# Tuning a minibinder against the Prp3 C-terminal domain

The target is the small nuclear ribonucleoprotein Prp3 C-terminal domain-containing protein from Protostomia.

Target sequence: MGVHVAVYRVKDLFECASAKFKVEANASQLHMTGTVALHRGCCVVVVEGGPKQHAKYKRLMLHRIKWEEDMVKDADGSDVPNSCSLVWEGTVQQRAFGDMKFKVFAIEKQARAHFQSHRVEQYWDLAYSGAVLSQAD

Starting binder, 88 residues: MSPLADQRWTFAGRPVTEADLRDPGSPKGRRLRRAAAAARRFLARIRSSSPAERRAIARRYRGSPELEVRIQIAHLLADLERRERRRR

Predicted complex (target, then binder):
């Protein structure tokens, strides 16, 4: 039995202190490891843990937090509803991160380097490509 | 070892194996390398683009349902090639 991982993309986690608190506090309470990368237009939450913990965390991220009730700035400055998507989930042999920490990256390359240093740059690539593709109306 | 090295992946409805990735001469190996190259081009393009350019890029790649899988294939192939160079 390996480690279960989930990767979420959030449009904006800069301006919502309540959501940031819930993201961190629930991961801590569930004893999940992970990371949060904050980049304008594409924030990424990674959590690692057991399947029961992931079921609870998925309910938090996709149902209990009402992201769409807040209006936020898109990458081009437009006001849009906030959003959260499950980008990837799967099983891996070992954890990539320690206790969840929030890191801010002004430049996309720096955000990607954070994931690359943990050998999971694909988490960033999947989330960021999805953010770009979601802009196509 | 990379967390992705132990994952099972499918492409075009079939499993992706390390043996397939190692064999560039087979039809499946060639398809996997082309998928990886396409994914690498997409990722490079979006990293160097303005918001307006990204919208145009997204329209071009719209309807590419295996993009996620192609990105994973590109990373698996890069990891394999790195390991092979160390063994030479």
């Amino acid at each position: 039995m390996g480690v279960h991982v989930a990767v979420y993309r959030v449009k904006d986690l800069f301006e919502c202190a309540s959501a940031k608190f819930k993201v961190e506090a629930n991961a801590s309470q569930l004893h999940m490891t992970g990371t949060v990368a904050l980049h304008r237009g594409c924030c990424v939450v990674v959590v690692e843990g057991g399947p029961k913990q992931h079921a609870k965390y998925k309910r938090l991220m996709l149902h209990r937090i009402k992201w769409e009730e807040d209006m936020v700035k898109d990458a081009d400055g437009s006001d849009v509803p906030n959003s959260c998507s499950l980008v990837w989930e799967g099983t891996v042999q070992q954890r990539a991160f320690g206790d969840m920490k929030f890191k801010v990256f002004a430049i996309e390359k720096q955000a990607r380097a954070h994931f690359q240093s943990h050998r999971v740059e694909q988490y960033w690539d999947l989330a960021y490509s999805g953010a770009v593709l979601s802009q196509a109306d | 070892m990379s967390p992705l090295a132990d994952q099972r992946w499918t492409f075009a409805g079939r499993p992706v194996t390390e043996a397939d990735l190692r064999d560039p001469g087979s039809p499946k190996g060639r398809r996997l390398r082309r998928a990886a190259a396409a994914a690498r081009r997409f990722l490079a393009r979006i990293r160097s683009s303005s918001p307006a350019e990204r919208r145009a890029i997204a329209r071009r790649y719209r309807g590419s349902p295996e993009l996620e899988v192609r990105i994973q294939i590109a990373h698996l192939l890069a990891d394999l090639e790195r390991r092979e160079r160390r063994r030479r």

Every structure and binding outcome here is computed, and none is measured.

## Around the target's L133, A136 and W88

The first candidate alters the binder by L67Y, in helix 4, where leucine rests against the target's L133. The predicted grip stays about as it was, so the starting sequence remains the working design. Tyrosine holds no steady contact, which suggests that the leucine contact contributes little.

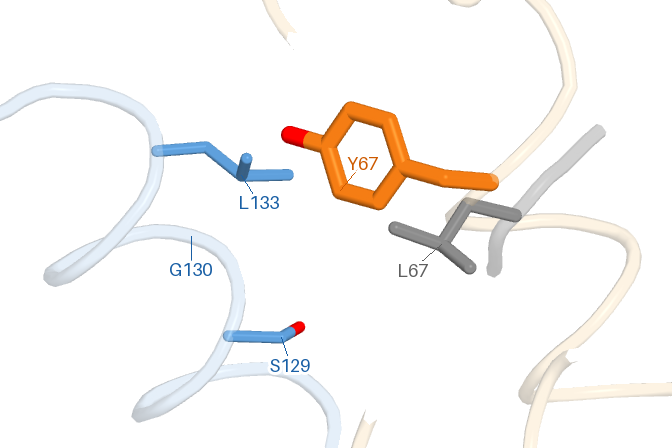
L67Y near the target's S129, G130 and L133, with the old side chain gray, the new one orange and target residues blue. Here and below, any dashes link polar atoms that lie close in one sampled model; the description keeps to bonds found in a majority of the models.

R62L changes a binder loop arginine that lies against the target's A136 and hydrogen-bonds to its backbone. The mutation strongly disfavors predicted binding and is dropped. No reliable bound arrangement emerges, perhaps because this site suits a long, polar side chain better than a short, branched hydrocarbon.

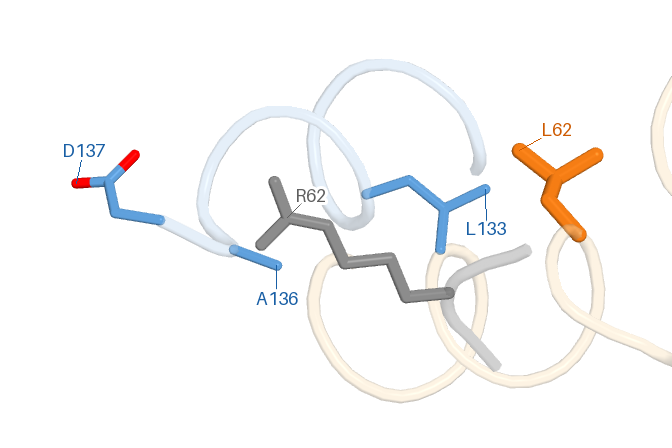
R62L, laid onto the earlier design's pose, near the target's L133, A136 and D137.

W9, in the binder's N-terminal loop, leans on W88 in a target strand. If the binder takes on W9Y, its engagement is predicted to be enhanced, and this becomes the working design. Y9 hydrogen-bonds to W88, and the binder's M1 now meets the target's Q93. A smaller aromatic ring with a hydroxyl may fit this edge better.

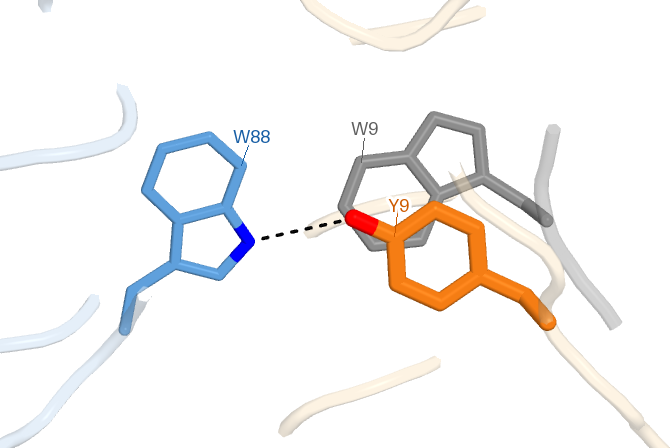
W9Y beside the target's W88.

R62M returns to the arginine that bonds to the target's A136 backbone. This binder is predicted to bind less avidly than the working design, so arginine stays. Methionine only grazes A136, although the binder's D6 gains contact with the target's Q93. Its flexible chain may mimic arginine better than leucine does, but it cannot donate a hydrogen bond.

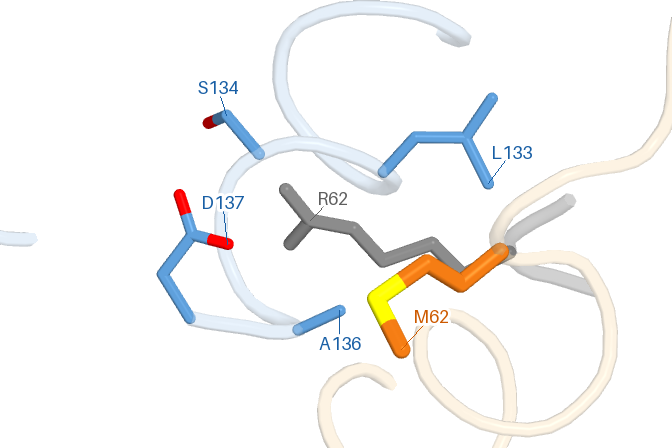
R62M near the target's L133, S134, A136 and D137.

## Helix 2 and the N-terminal loop

The binder's L43, in helix 2, sits against the target's helical D125. Placed in the working design, L43I shifts predicted binding sharply for the worse and is discarded. Isoleucine still touches D125, but the binder moves: its L67 gains contact with the target's L133, while its M1 and R62 lose Q93 and A136. Isoleucine branches closer to the backbone, which may disturb how the helix seats.

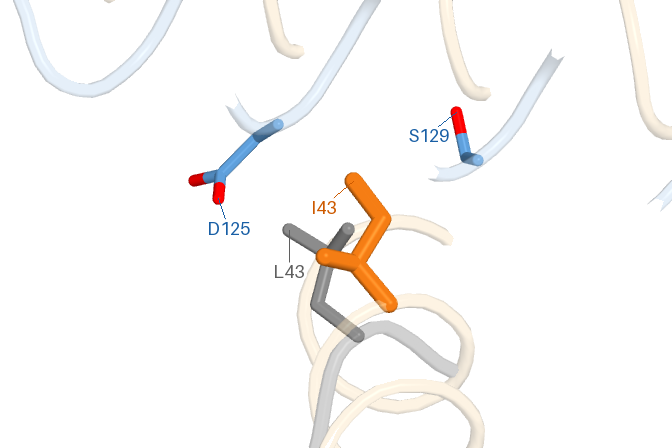
L43I with the target's D125 and S129.

P3L replaces a binder loop proline that touches the target's V92. Taken alone, this variant is expected to bind about as tightly as the working design, which keeps proline. Leucine finds no lasting partner, so the V92 contact seems dispensable.

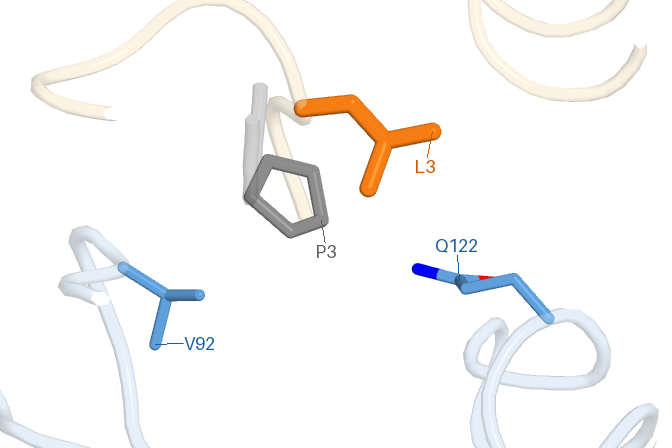
P3L near the target's V92 and Q122.

Next the binder is altered by M1L, at a residue that lies against the target's Q93 and bonds to it through the backbone. The modelled grip is essentially unchanged, and methionine stays. Leucine keeps the packing without the hydrogen bond, and the binder's R62 lets go of the target's A136. That particular contact therefore cannot fully explain arginine's apparent value at 62.

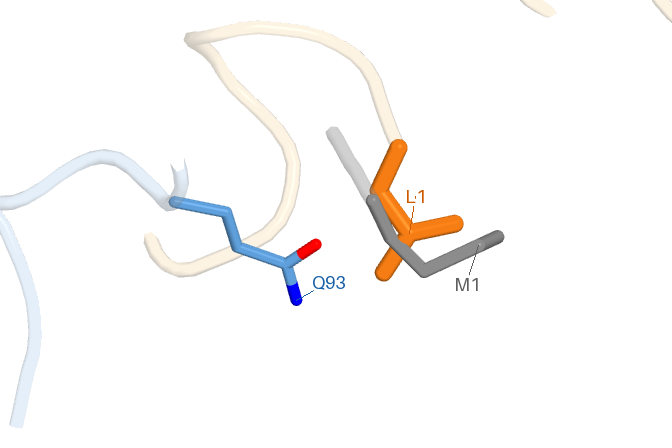
M1L beside the target's Q93.

## Along the target's helical face

L43Y+R54M+R55T changes the binder's leucine against the target's D125 and two helix 3 arginines: R54, which touches the target's V132, and R55, which bonds to the Q135 backbone. Applied to the working design, the set heavily disfavors predicted binding and is not kept. The model finds no dependable placement. Crowding at 43 or the loss of the arginines could be responsible, but the effects cannot be separated.

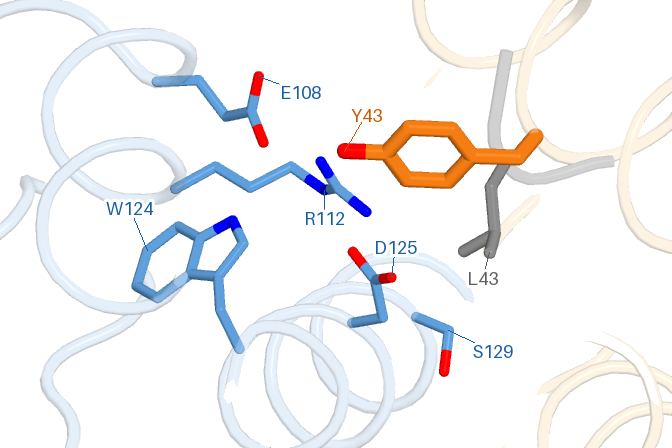
L43Y, laid onto the earlier design's pose, with the target's E108, R112, W124, D125 and S129.

R82, in binder helix 4, forms a salt bridge with the target's E121 while sitting close to the like-charged R119. If the binder takes on R82I, engagement is expected to be severely impaired, so arginine is retained. The complex no longer has a convincing predicted arrangement. Pairing with E121 plausibly outweighs any repulsion from R119, and isoleucine offers no charge.

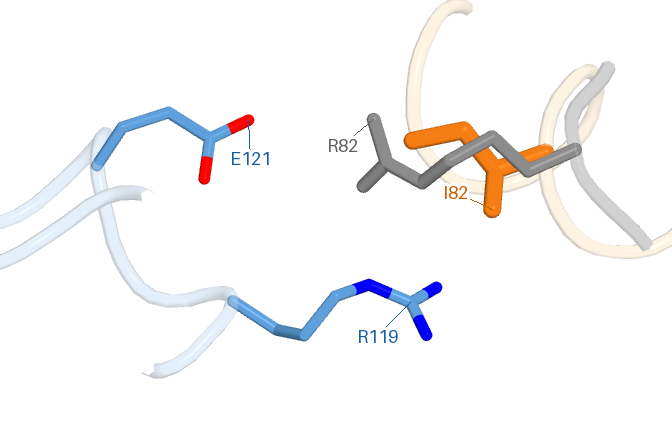
R82I, laid onto the earlier design's pose, near the target's R119 and E121.

Q72, also in helix 4, only brushes the target's W88, Q122 and L126. The binder with Q72L is predicted to bind more avidly, and it becomes the working design, carrying W9Y with it. L72 settles against L126. A nonpolar side chain probably covers this leucine better than an amide, which pays a price for leaving water.

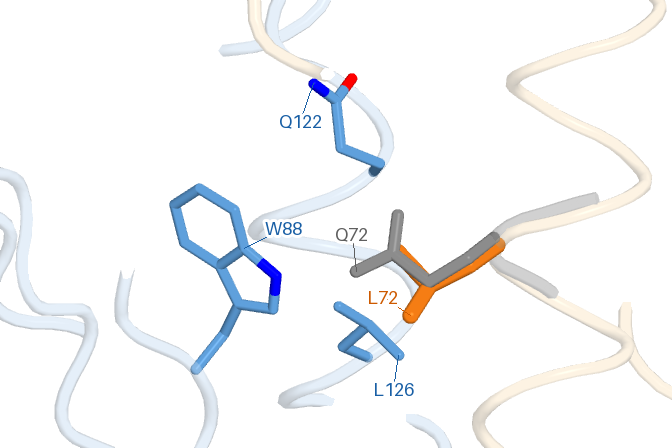
Q72L among the target's W88, Q122 and L126.

One turn away, the binder's E68 makes glancing contact with the target's L126. In the working design, E68P leaves predicted binding about where it was and is not adopted. Proline touches L126 just as lightly. It often disrupts helices, but may be tolerated here because it lies near the start of helix 4.

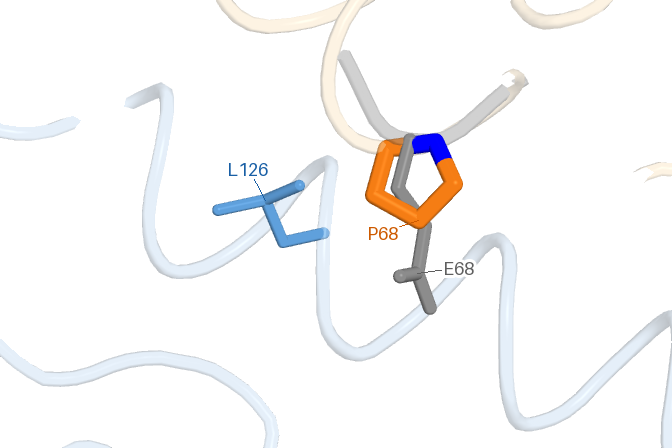
E68P near the target's L126.

L67Y now comes up again, in a background where the binder's L67 hardly reaches the target's L133. This variant is predicted to bind less tightly than the working design, and leucine stays. Tyrosine now lies against the target's S129, G130 and L133. The binder's R47 gains a salt bridge to D125 and its Y61 meets L133, but its R54 loses a hydrogen bond to the target's Y128. The contacts do not clearly explain the decline, and the two L67Y candidates show that a mutation's effect can depend on its background.

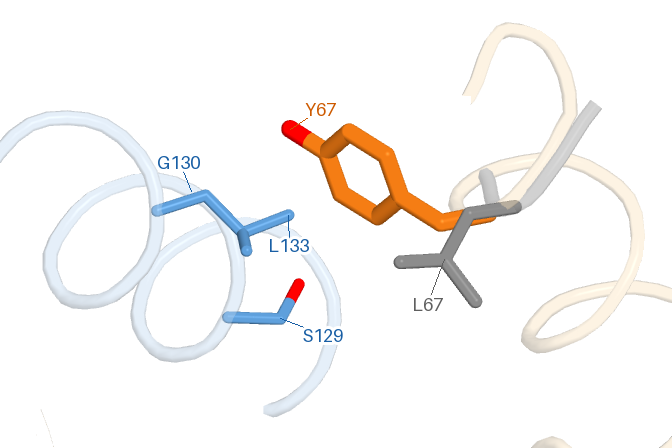
L67Y with the target's S129, G130 and L133.

## The arginines of helices 2 and 3 and the loop beyond

The binder is next altered by R47Q+R55F+R62Y. Its R47 forms a salt bridge with the target's E108 and lies against the like-charged R112, its R55 pairs with D76 and bonds to the A136 backbone, and its R62 bonds to the Q135 backbone. The predicted grip is greatly loosened, and the set is abandoned. No trustworthy complex is modelled. Removing so much positive charge opposite acidic residues may be costly, though no single mutation can be blamed.

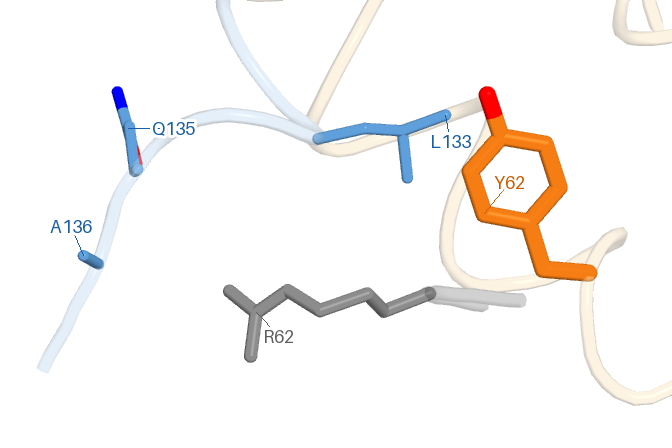
R62Y, laid onto the earlier design's pose, near the target's L133, Q135 and A136.

R55Y changes just one of those arginines, the partner of the target's D76 and A136 backbone. It is predicted to be roughly binding-neutral, so the working design stands. Tyrosine rests on the target's Q135 and A136, and this packing may offset the lost polar bonds.

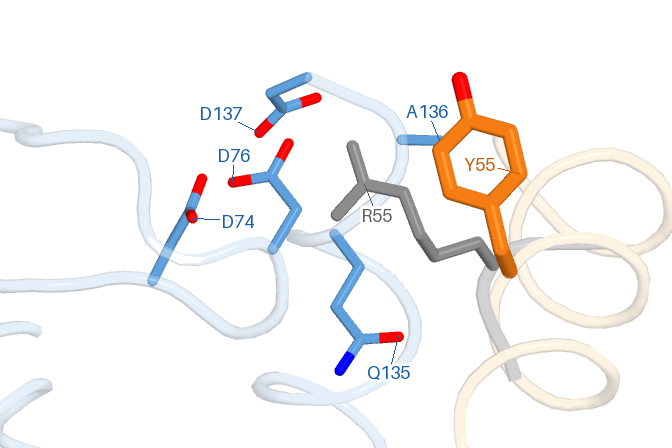
R55Y near the target's D74, D76, Q135, A136 and D137.

## Around the target's strand and L126

By now the binder's Y9 only skims the target's W88. If the binder takes on Y9R, its modelled engagement is badly impaired, so tyrosine remains. The variant has no well-defined bound position. So light a contact does not explain the loss, but an aromatic ring, whether tryptophan or tyrosine, may help organize the binder's loop.

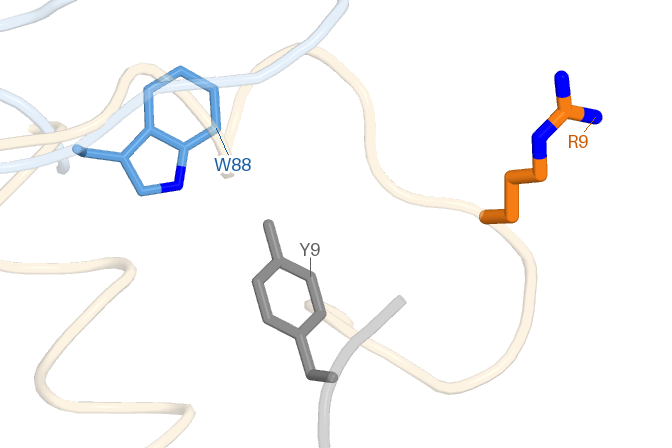
Y9R, laid onto the earlier design's pose, beside the target's W88.

D6R+E68P+V69A combines changes in the binder's N-terminal loop and helix 4. D6 lightly touches the target's T91 and Q93, E68 grazes L126, and V69 has no regular partner. This binder is expected to bind more avidly, and it becomes the working design. R6 stretches across the target's M1, G2, T91, V92 and Q93, while P68 still grazes L126 and A69 makes no steady contact.

Elsewhere, the binder's R47 gains a salt bridge to the target's D125, I71 meets D125, and L72 meets Q122. The binder's L4 leaves Q122, and its H75 loses packing on E121 and a hydrogen bond to D125. Arginine's reach is an appealing explanation, and E68P alone was neutral, but neither D6R nor V69A is isolated, so the credit belongs to the set.

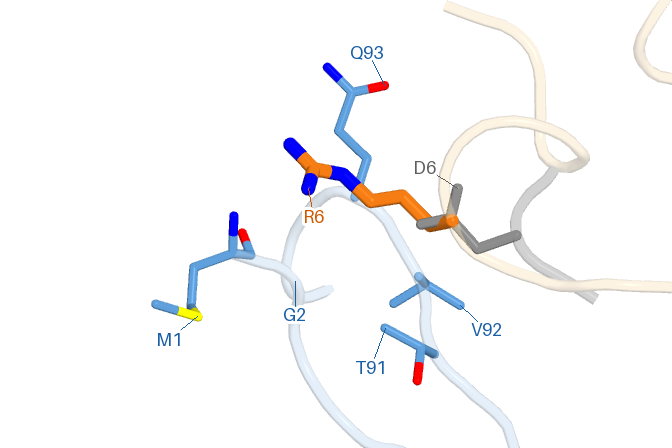
D6R with the target's M1, G2, T91, V92 and Q93.

## The assembled interface

The best design overall carries D6R+W9Y+E68P+V69A+Q72L. It is predicted to bind far better than the starting binder, with a confidently modelled interface.

Final sequence: MSPLARQRYTFAGRPVTEADLRDPGSPKGRRLRRAAAAARRFLARIRSSSPAERRAIARRYRGSPELPARILIAHLLADLERRERRRR

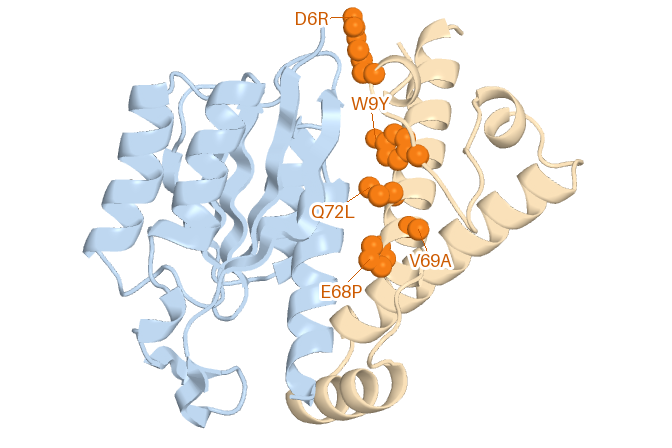
The whole final complex, with the target pale blue, the binder pale orange and side chains that differ from the start as orange spheres.

## What the predictions favor

On the target's helical face, the predictions favor nonpolar packing flanked by charged and polar partners. Leucine suits binder position 72, against the target's W88, Q122 and L126, and position 43, against D125. The binder's F42, I46, A58 and I71 cover L133, Y128, V132, A136 and L126, although these positions are never varied.

Arginine is favored at binder position 82, opposite the target's E121, and at 62, even though R62 holds no steady contact in the final model. The binder's R47 pairs with the target's E108 and D125, R54 bonds to Y128, and H75 bonds to E121 and Q122, but none of these is tested alone.

Along the target's strand, the models prefer an aromatic residue at binder position 9, with tyrosine ahead of tryptophan. Arginine at 6, accompanied by P68 and A69, lies over T91 through Q93, next to the binder's Q7 on W88, G90 and T91. Binder positions 1, 3, 55 and 68 tolerate the single replacements tried.

The predictions argue against isoleucine at 43 or 82, leucine or methionine at 62, arginine at 9, tyrosine at 67 once L72 and Y9 are present, and combinations that strip several interface arginines at once.